The starting design was an antibody Fv, a paired heavy chain (HC) and light chain (LC), set against two helices and their connecting loop in a DUF904 domain-containing protein from Campylobacterota. All structures and binding effects described here come from computation rather than measurement.

Target sequence: MKMIEVLNNRLGEIRKEVLALVDNQSLSLTDKNMQMQPLVEEKKVLEHTLAYLEKIKNTNYKGLCGGDRSAS

Starting design: VH: DVKLQESGGGLVQPGGSLKLSCAASGFTFSEYQMSWVRQTPEKRLEWVAYIGITGSSTYYPDTVKGRFTISRDNAKNTLYLQMNSLKEDTAMYYCARLTFYFDGDQVMDVWGAGTTVTVSS VL: DIQMTQSPSSLSASLGGKVTITCKASQDINNYLAWYQHKPGKGPRLLIHYASRLQPGIPSRFSGSGSGRDYSFSISNLEPEDIATYYCLQVDTGFTFGGGTKLEIK

Folding the sequences together gives this model.
């Protein structure tokens, strides 16, 4: 719950930082792309983490390990 | 269809003012940066203004800085260019949409047909 | 500020032929260059971006190449609808157009 909110807040900050770089006409595209690269990489990690957390949140805890593999 | 249409051009005396409009349709206007570009009588193209998606980020070349103001009304899907202290500004004025690609490239991919501004005494 | 020098300013060529237009930048622009076609009464039309990438719907007889400061644009198998003025645009830092090339076809 709280972790999903923290990750979404950081994704919002990343979007804002990327937009500020895109709009800056005093920077070359080479400089913009270099500065955006770590933000894009962080965004990818955060999106994968969020997808995993949503998957766990929706996962039924039935079918524990130890032998019962049939679900109904 | 993605479309841009400029209006508001005309004849104006030196030192005068004029406000151009650009109506956008066929795309989510508020998601795109926009620019104004002009073509001089000598057929040169010159960029004259840039605006970010919210309207808070603006950029101009030195030739028009302080005289031209770009703005947008995202609720009306309209881009504006206020031109003051007109002098050597006779040109066809185009609005253009900017698109960024994943590899960090940017392009002016959609243009209007333009509106003519003539500064003459 | 980046200056763009486009050559030639005009040329005349035969239908079915090939033409080449060049743009030279005052500094490296790292392939951040576009080519536009402009016909009277219409807005410029984007043909090529990132020096060599064709826009969707643009015929493959249009091509672009180059790197660093030196860029070329070619039209092969010229057709009557290719009568236009062509411009390069650097988009690396700010926006600077070349002076244009007026193409006429006999």
């Amino acid at each position: 719950m709280k972790m999903i909110e923290v990750l979404n807040n950081r994704l919002g900050e990343i979007r804002k930082e990327v937009l500020a770089l895109v709009d800056n006409q005093s920077l070359s595209l080479t400089d913009k792309n270099m500065q955006m690269q770590p933000l894009v990489e962080e965004k990818k990690v955060l999106e994968h983490t969020l997808a995993y957390l949503e998957k766990i949140k929706n996962t039924n805890y039935k079918g524990l390990c130890g032998g019962d593999r049939s679900a109904s | 269809d993605v479309k841009l249409q400029e209006s508001g051009g005309g004849l104006v005396q030196p030192g005068g003012s004029l406000k151009l409009s650009c109506a956008a349709s066929g795309f989510t206007f508020s998601e795109y940066q926009m620019s104004w570009v002009r073509q001089t009588p000598e057929k040169r193209l010159e960029w004259v203004a840039y605006i970010g998606i919210t309207g808070s980020s603006t950029y101009y070349p030195d030739t028009v800085k302080g005289r031209f103001t770009i703005s947008r009304d995202n609720a009306k899907n309209t881009l504006y260019l206020q031109m003051n202290s007109l002098k050597e500004d006779t040109a066809m004025y185009y609005c253009a949409r900017l698109t960024f690609y994943f590899d960090g490239d940017q392009v002016m991919d959609v243009w209007g047909a333009g509106t003519t501004v003539t500064v003459s005494s | 500020d980046i200056q763009m020098t486009q050559s030639p300013s005009s040329l005349s060529a035969s239908l079915g032929g090939k033409v080449t237009i060049t743009c030279k930048a005052s500094q490296d622009i790292n392939n951040y260059l576009a080519w536009y076609q402009h016909k009277p009464g219409k807005g410029p039309r984007l043909l090529i971006h990132y020096a060599s990438r064709l826009q969707p719907g643009i015929p493959s007889r249009f091509s672009g190449s180059g790197s660093g400061r030196d860029y070329s644009f070619s039209i092969s198998n010229l057709e009557p609808e290719d009568i236009a003025t062509y411009y390069c645009l650097q988009v690396d830092t700010g926006f600077t157009f070349g002076g244009g090339t007026k193409l006429e076809i006999k």

Residues are numbered sequentially along each chain, not by an antibody scheme. The HC covered the end of the first helix and the loop. HC Gln33 and Tyr50 hydrogen-bonded to target Asp23, HC Ile53 lay against target Leu19, HC Phe100 against target Val22, and HC Tyr59 along target Asp23 to Gln25. The LC reached from the loop to the second helix. LC Phe95 rested on target Gln25, while LC Asn30, Tyr32 and Asp92 hydrogen-bonded to target Thr30, Asn33 and the Leu29 backbone, respectively.

The first step made HC Y50D and HC Y59S, replacing two tyrosines that packed against target Asp23 and Gln25. The variant came out behind in the prediction, with no reliable pose. Losing both rings and putting a negative charge near Asp23 were plausible causes.

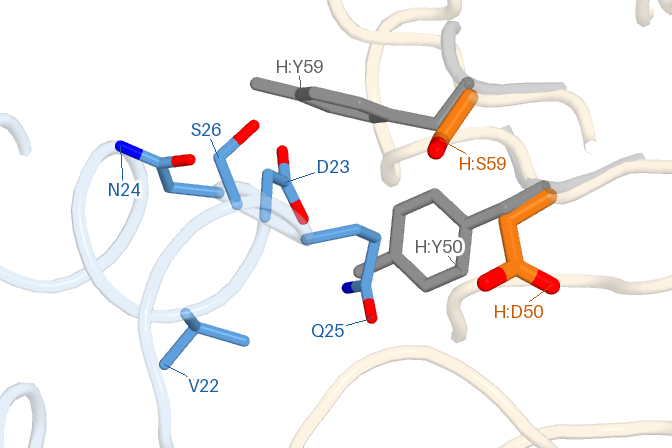
HC Y50D and Y59S, overlaid on the earlier pose near target Val22 to Ser26, with old side chains gray, new ones orange and target residues blue. In every panel, a dashed line is a polar contact in that particular model; the text goes by what most predictions agree on, which may be fewer bonds.

Next came LC V91R and LC D92V. Val91 had grazed target Leu29, and Asp92 had made a backbone-to-backbone hydrogen bond with it. The model judged this pair far less likely to bind and could not place it confidently. A long, charged arginine may have been hard to fit beside the leucine.

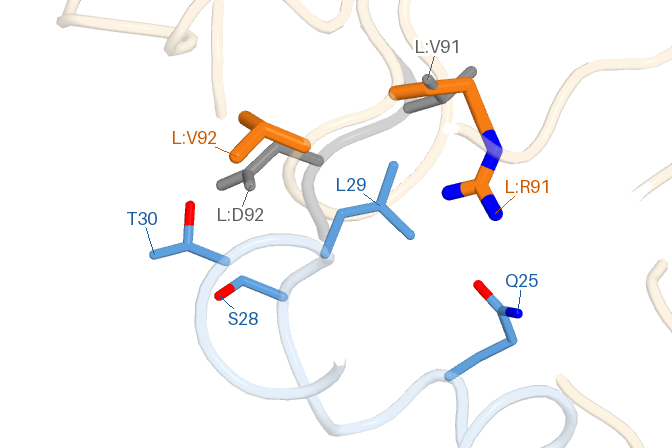
LC V91R and D92V near target Gln25, Ser28, Leu29 and Thr30.

HC F100L and LC T93R altered residues lying against target Val22 and Ser28, respectively. The result was inferior by the score. Both contacts survived, and Arg93 added a salt bridge to target Asp31, but LC Tyr32 lost its bond to target Asn33. An exposed salt bridge competes with water, so it may not have repaid that loss or the smaller hydrophobic side chain.

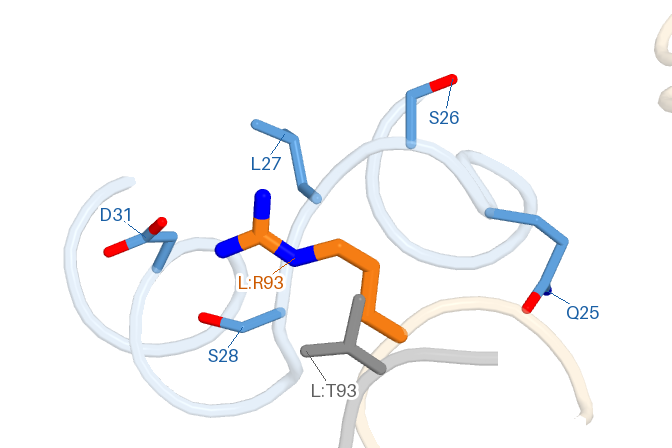
LC T93R beside target Gln25 to Ser28 and Asp31.

The following step combined HC Y50T, removing a tyrosine bonded to target Asp23, with LC D92E, at the backbone link to target Leu29. It was expected to enhance affinity and became the working design. Glu92 kept that link and added hydrogen bonds to the side chain and backbone of target Thr30. Thr50 only brushed target Gln25, while HC Gln33 shifted from Asp23 to bond with Gln25 and the target's Val22 backbone. HC Ser57 and Tyr59 stopped packing against Asp23. The rearranged polar network probably helped, though neither change could be credited alone.

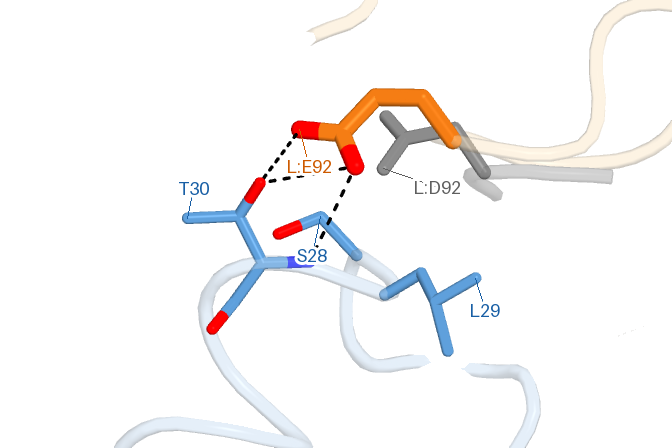
LC D92E beside target Ser28, Leu29 and Thr30.

HC G52L added a side chain where glycine had just reached target Asp23, and LC Y32F altered a ring that packed on target Leu29 and bonded to Asn33. This variant fell far behind in the prediction and had no dependable pose. Leucine may have crowded the site, and phenylalanine lacks tyrosine's hydrogen-bonding hydroxyl.

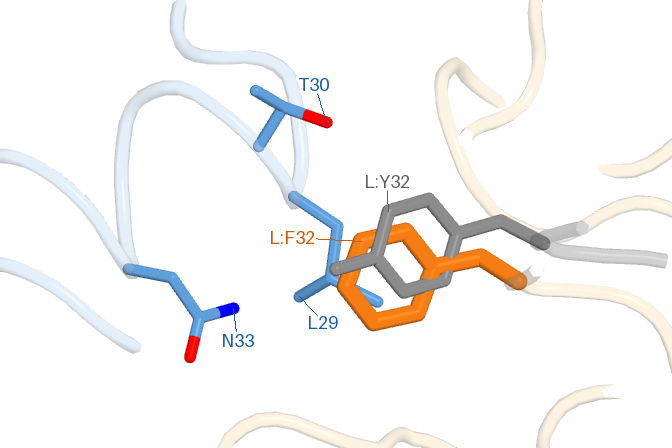
LC Y32F with target Leu29, Thr30 and Asn33.

HC G52Q revisited that glycine, together with HC Y59L. Tyr59 by then lay along target Asn24 to Ser26 and bonded to the backbone of Asp23 and Gln25. Binding became much less likely, by the model, and again no pose was trustworthy. Two large losses involving Gly52 suggested little room there, although each included a second change.

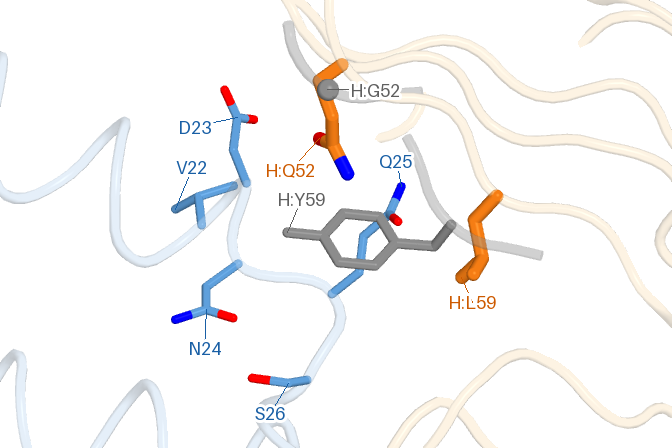
HC G52Q and Y59L near target Val22 to Ser26.

HC F102S and HC V107T changed two residues in the third HC loop that had no consistent target contact. The pair proved superior by the score and was carried forward. Neither new residue engaged the target steadily, so contacts did not explain the gain. The more polar side chains may have suited the loop's shape or exposure.

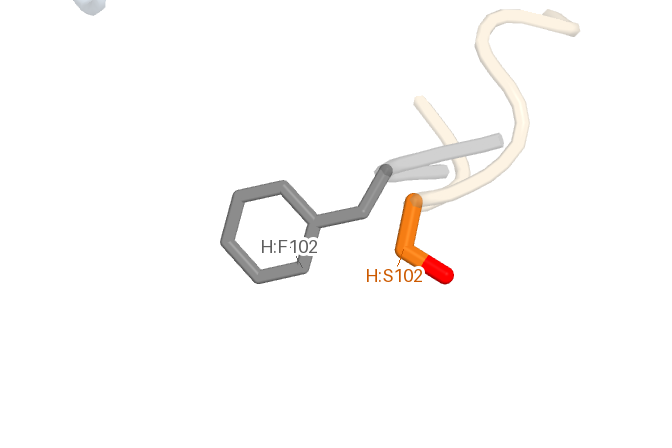
HC F102S, with no target residue near enough to draw.

The next step paired HC Y101D, at a position without steady contact, with LC F95Y, whose ring rested on target Gln25. It was expected to reduce affinity. Tyr95 gained a hydrogen bond to Gln25, but HC Gln33 and Gln106 lost theirs, and HC Phe100 left target Lys32. The new bond seemed to come at the cost of existing ones.

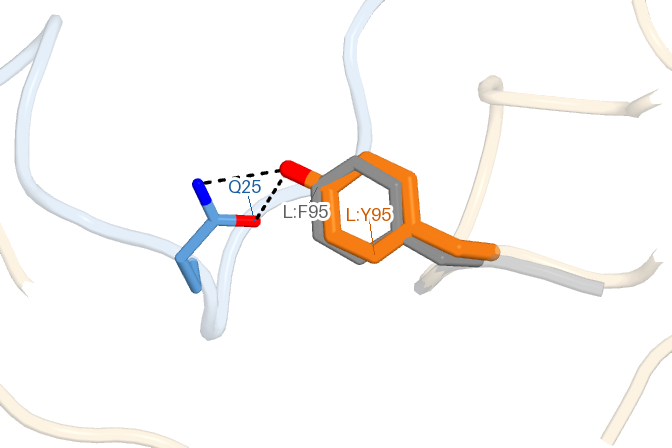
LC F95Y beside target Gln25.

LC F95Y was then tried with HC G55E, at another position lacking steady contact. The prediction came out about level, and the working design stayed. Tyr95 again bonded to target Gln25, this time without the glutamines losing their bonds, while Glu55 made no lasting contact. Either Asp101 had hurt in the previous step or Glu55 offset a cost of Tyr95 here.

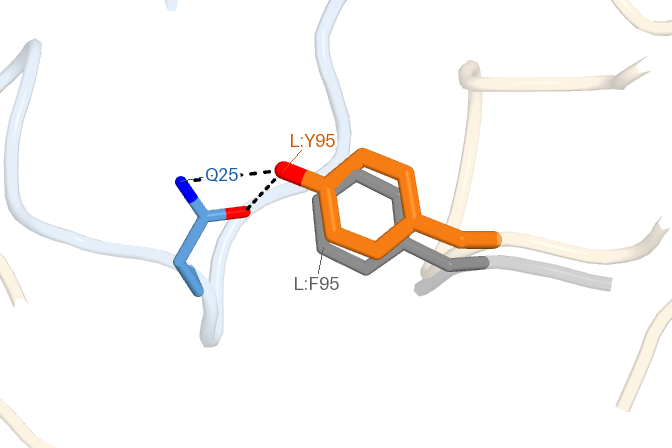
LC F95Y and its target neighbor Gln25.

HC D105S changed a residue that skimmed target Leu29, while LC Y32K replaced the tyrosine touching Leu29 and target Asn33. The variant was far inferior by the score, and its pose was uncertain. Lysine offers neither a flat ring nor a hydroxyl, so this result, like the one involving Y32F, was consistent with a need for tyrosine.

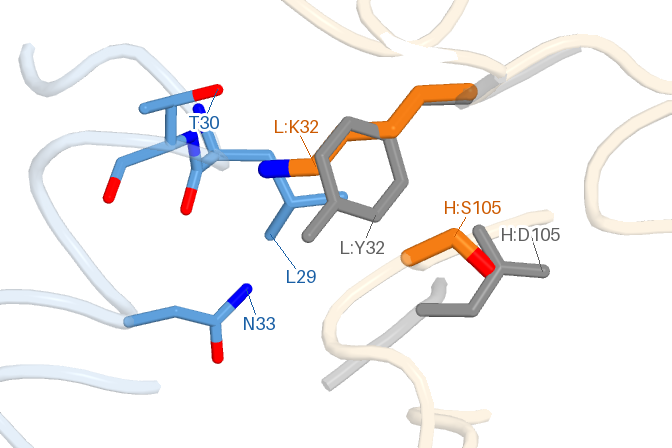
LC Y32K and HC D105S, overlaid on the earlier pose near target Leu29, Thr30 and Asn33.

HC G104F and LC F95L followed. The Gly104 backbone had bonded to target Asn33, and Phe95 had lain against target Gln25. A large drop in affinity was predicted. Phe104 packed against target Asn33, Met36 and Val40 but lost the backbone bond. Leu95 no longer held Gln25, and HC Gln33 lost both its hydrogen bonds. The added hydrophobic contact apparently could not replace these interactions.

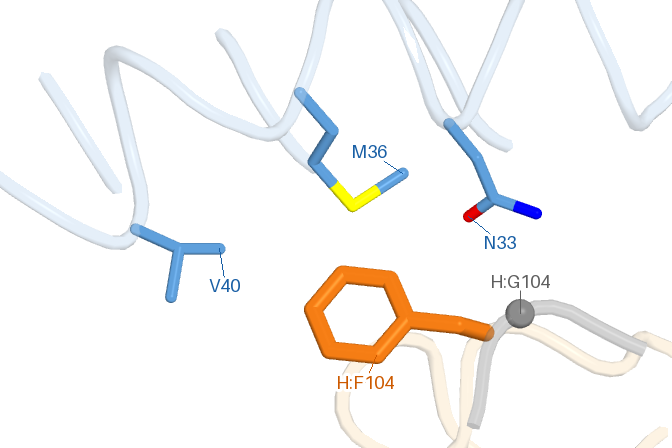
HC G104F against target Asn33, Met36 and Val40.

HC Q33N shortened the residue bridging target Val22 and Gln25, and HC Y59Q replaced the ring along the target loop. The modelled chance of binding was roughly unchanged, so the pair was not kept. Asn33 of the HC retained only the bond to the Val22 backbone, and Gln59 touched only Gln25. New bonds from HC Ser56 to target Asp23 and from HC Ser57 to the Gln25 backbone may have compensated.

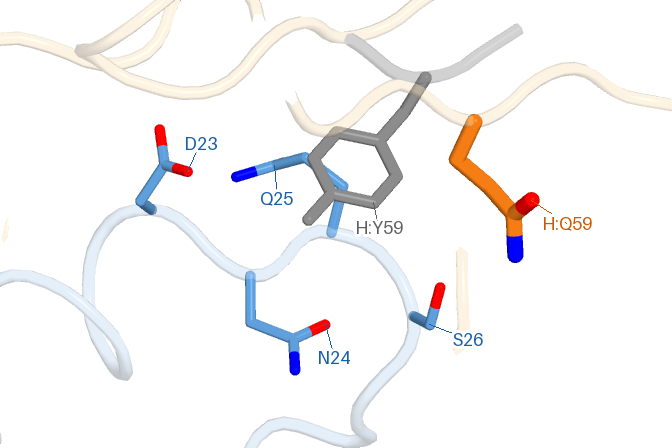
HC Y59Q along target Asp23 to Ser26.

HC T54S trimmed a residue that lightly touched target Asp23, and it came with HC G55E, where the glycine had no steady contact. This combination came out ahead in the prediction and became the working design. The Ser54 backbone bonded to Asp23, and HC Ser57 packed against it again, while Glu55 stayed unengaged. Backbone NH groups suit a carboxylate, and either change might have helped the loop present them.

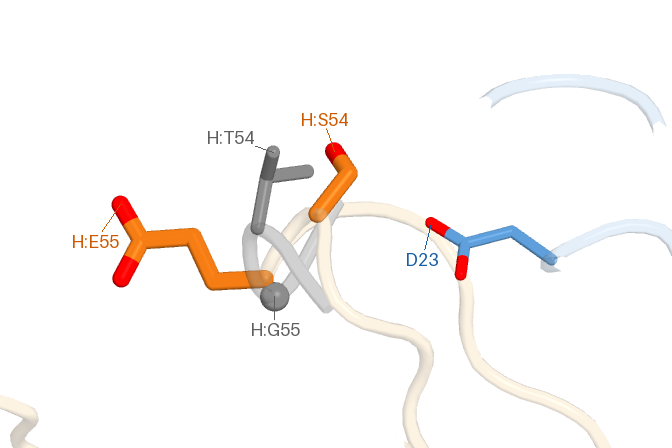
HC T54S and G55E near target Asp23.

HC Q33N returned with HC Y59M, again altering the contacts with target Val22 to Ser26. The model rated this variant less likely to bind. The shorter asparagine kept only the Val22 backbone bond, Met59 touched only Gln25, and HC Gln106 and LC Phe95 both lost hold of Gln25. A looser grip on the loop may have mattered, but similar losses had been tolerated with Gln59 in the earlier background.

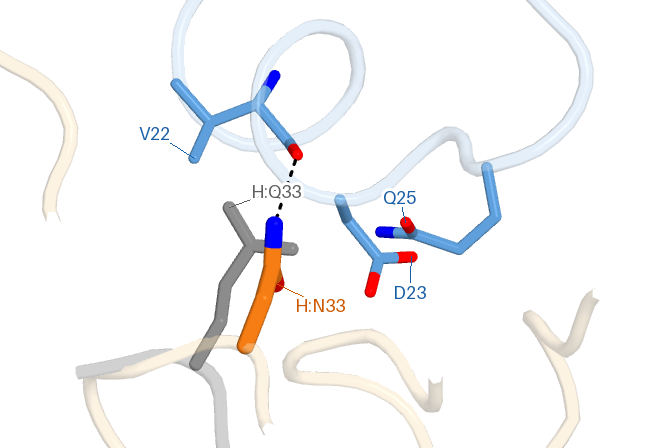
HC Q33N near target Val22, Asp23 and Gln25.

HC I53F enlarged a residue whose backbone now bonded to target Asp23, and LC N30L replaced a hydrogen-bond partner of target Thr30. The pair finished well behind in the prediction. Phe53 kept its bond and packed against target Val22 and Asp23, but Leu30 could only rest against Thr30. HC Ser57, HC Phe100 and LC Phe95 each lost a contact, suggesting a wider disturbance of the fit.

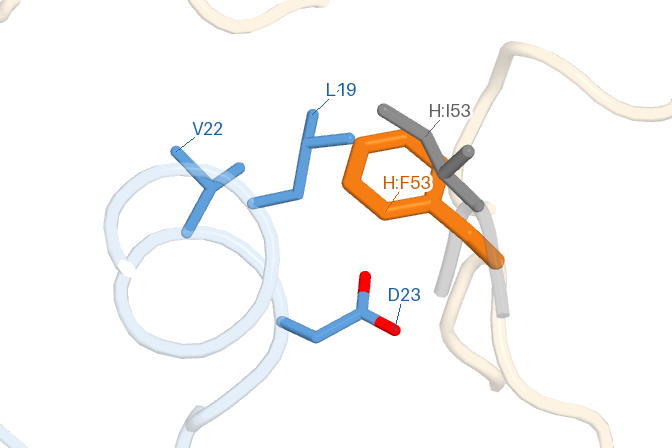
HC I53F near target Leu19, Val22 and Asp23.

HC I53R and HC G104L changed residues whose backbones bonded to target Asp23 and Asn33, respectively. They were expected to reduce affinity sharply. Both bonds survived, with Arg53 reaching target Leu19 and Leu104 touching Asn33. However, HC Ser57 and Tyr59 lost contacts with Asp23, and HC Phe100 left target Lys32. As in the other variants at these positions, extra bulk may have displaced neighbors.

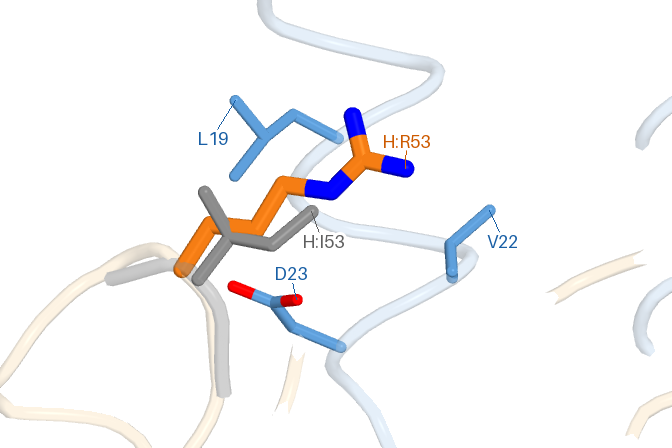
HC I53R near target Leu19, Val22 and Asp23.

HC Q106L replaced a glutamine that bonded to target Gln25 and packed on Leu29, while LC E92D restored the original residue beside target Leu29 and Thr30. The variant was markedly inferior by the score. Asp92 kept the hydrogen bonds to both, showing that glutamate's length was not required for them. Leu106 still touched Leu29 but could not bond to Gln25, making it the likelier cause, though this was not isolated.

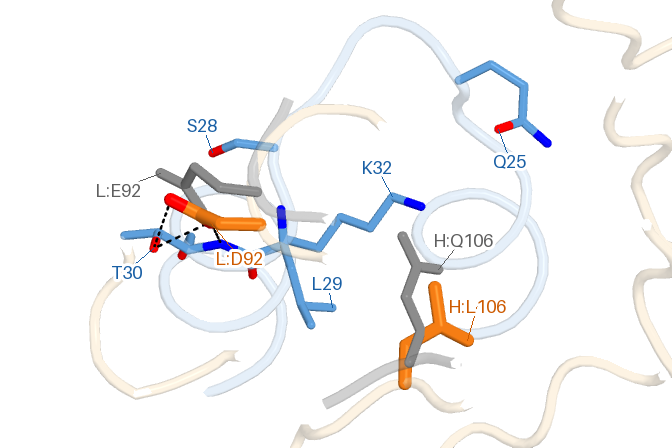
HC Q106L and LC E92D near target Gln25, Ser28, Leu29, Thr30 and Lys32.

The best design overall carried HC Y50T, T54S, G55E, F102S and V107T with LC D92E. It came out far ahead of the start in the prediction, with moderate confidence in its interface.

Final design: VH: DVKLQESGGGLVQPGGSLKLSCAASGFTFSEYQMSWVRQTPEKRLEWVATIGISESSTYYPDTVKGRFTISRDNAKNTLYLQMNSLKEDTAMYYCARLTFYSDGDQTMDVWGAGTTVTVSS VL: DIQMTQSPSSLSASLGGKVTITCKASQDINNYLAWYQHKPGKGPRLLIHYASRLQPGIPSRFSGSGSGRDYSFSISNLEPEDIATYYCLQVETGFTFGGGTKLEIK

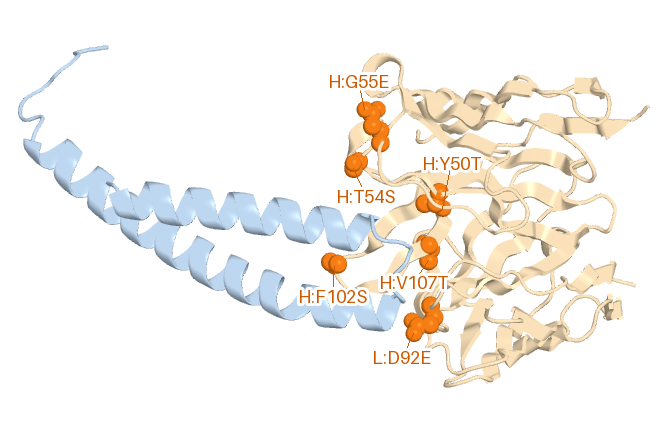
The whole final complex, with the target pale blue, the binder pale orange and side chains that differ from the start as orange spheres.

For this target, the predictions favor a close-fitting hydrogen-bond network supported by a few aromatic rings. Target Asp23 suits backbone bonds from HC Ile53 and Ser54, with a small residue at HC 50 and glycine at HC 52. Target Gln25 suits glutamines at HC 33 and 106, flanked by HC Tyr59 and LC Phe95. Target Val22, Lys32 and Met36 offer a surface for HC Phe100. Target Leu29, Thr30 and Asn33 suit LC Tyr32, polar partners such as LC Asn30 and Glu92, and the backbone of HC Gly104. Small polar residues are favored at HC 102 and 107.

The predictions argue against added bulk at HC 52, 53 and 104, replacing LC Tyr32, and swapping hydrogen-bonding amides for leucine. Because changes came in pairs, these preferences remain inferences, and a new contact is best judged together with what its neighbors lose.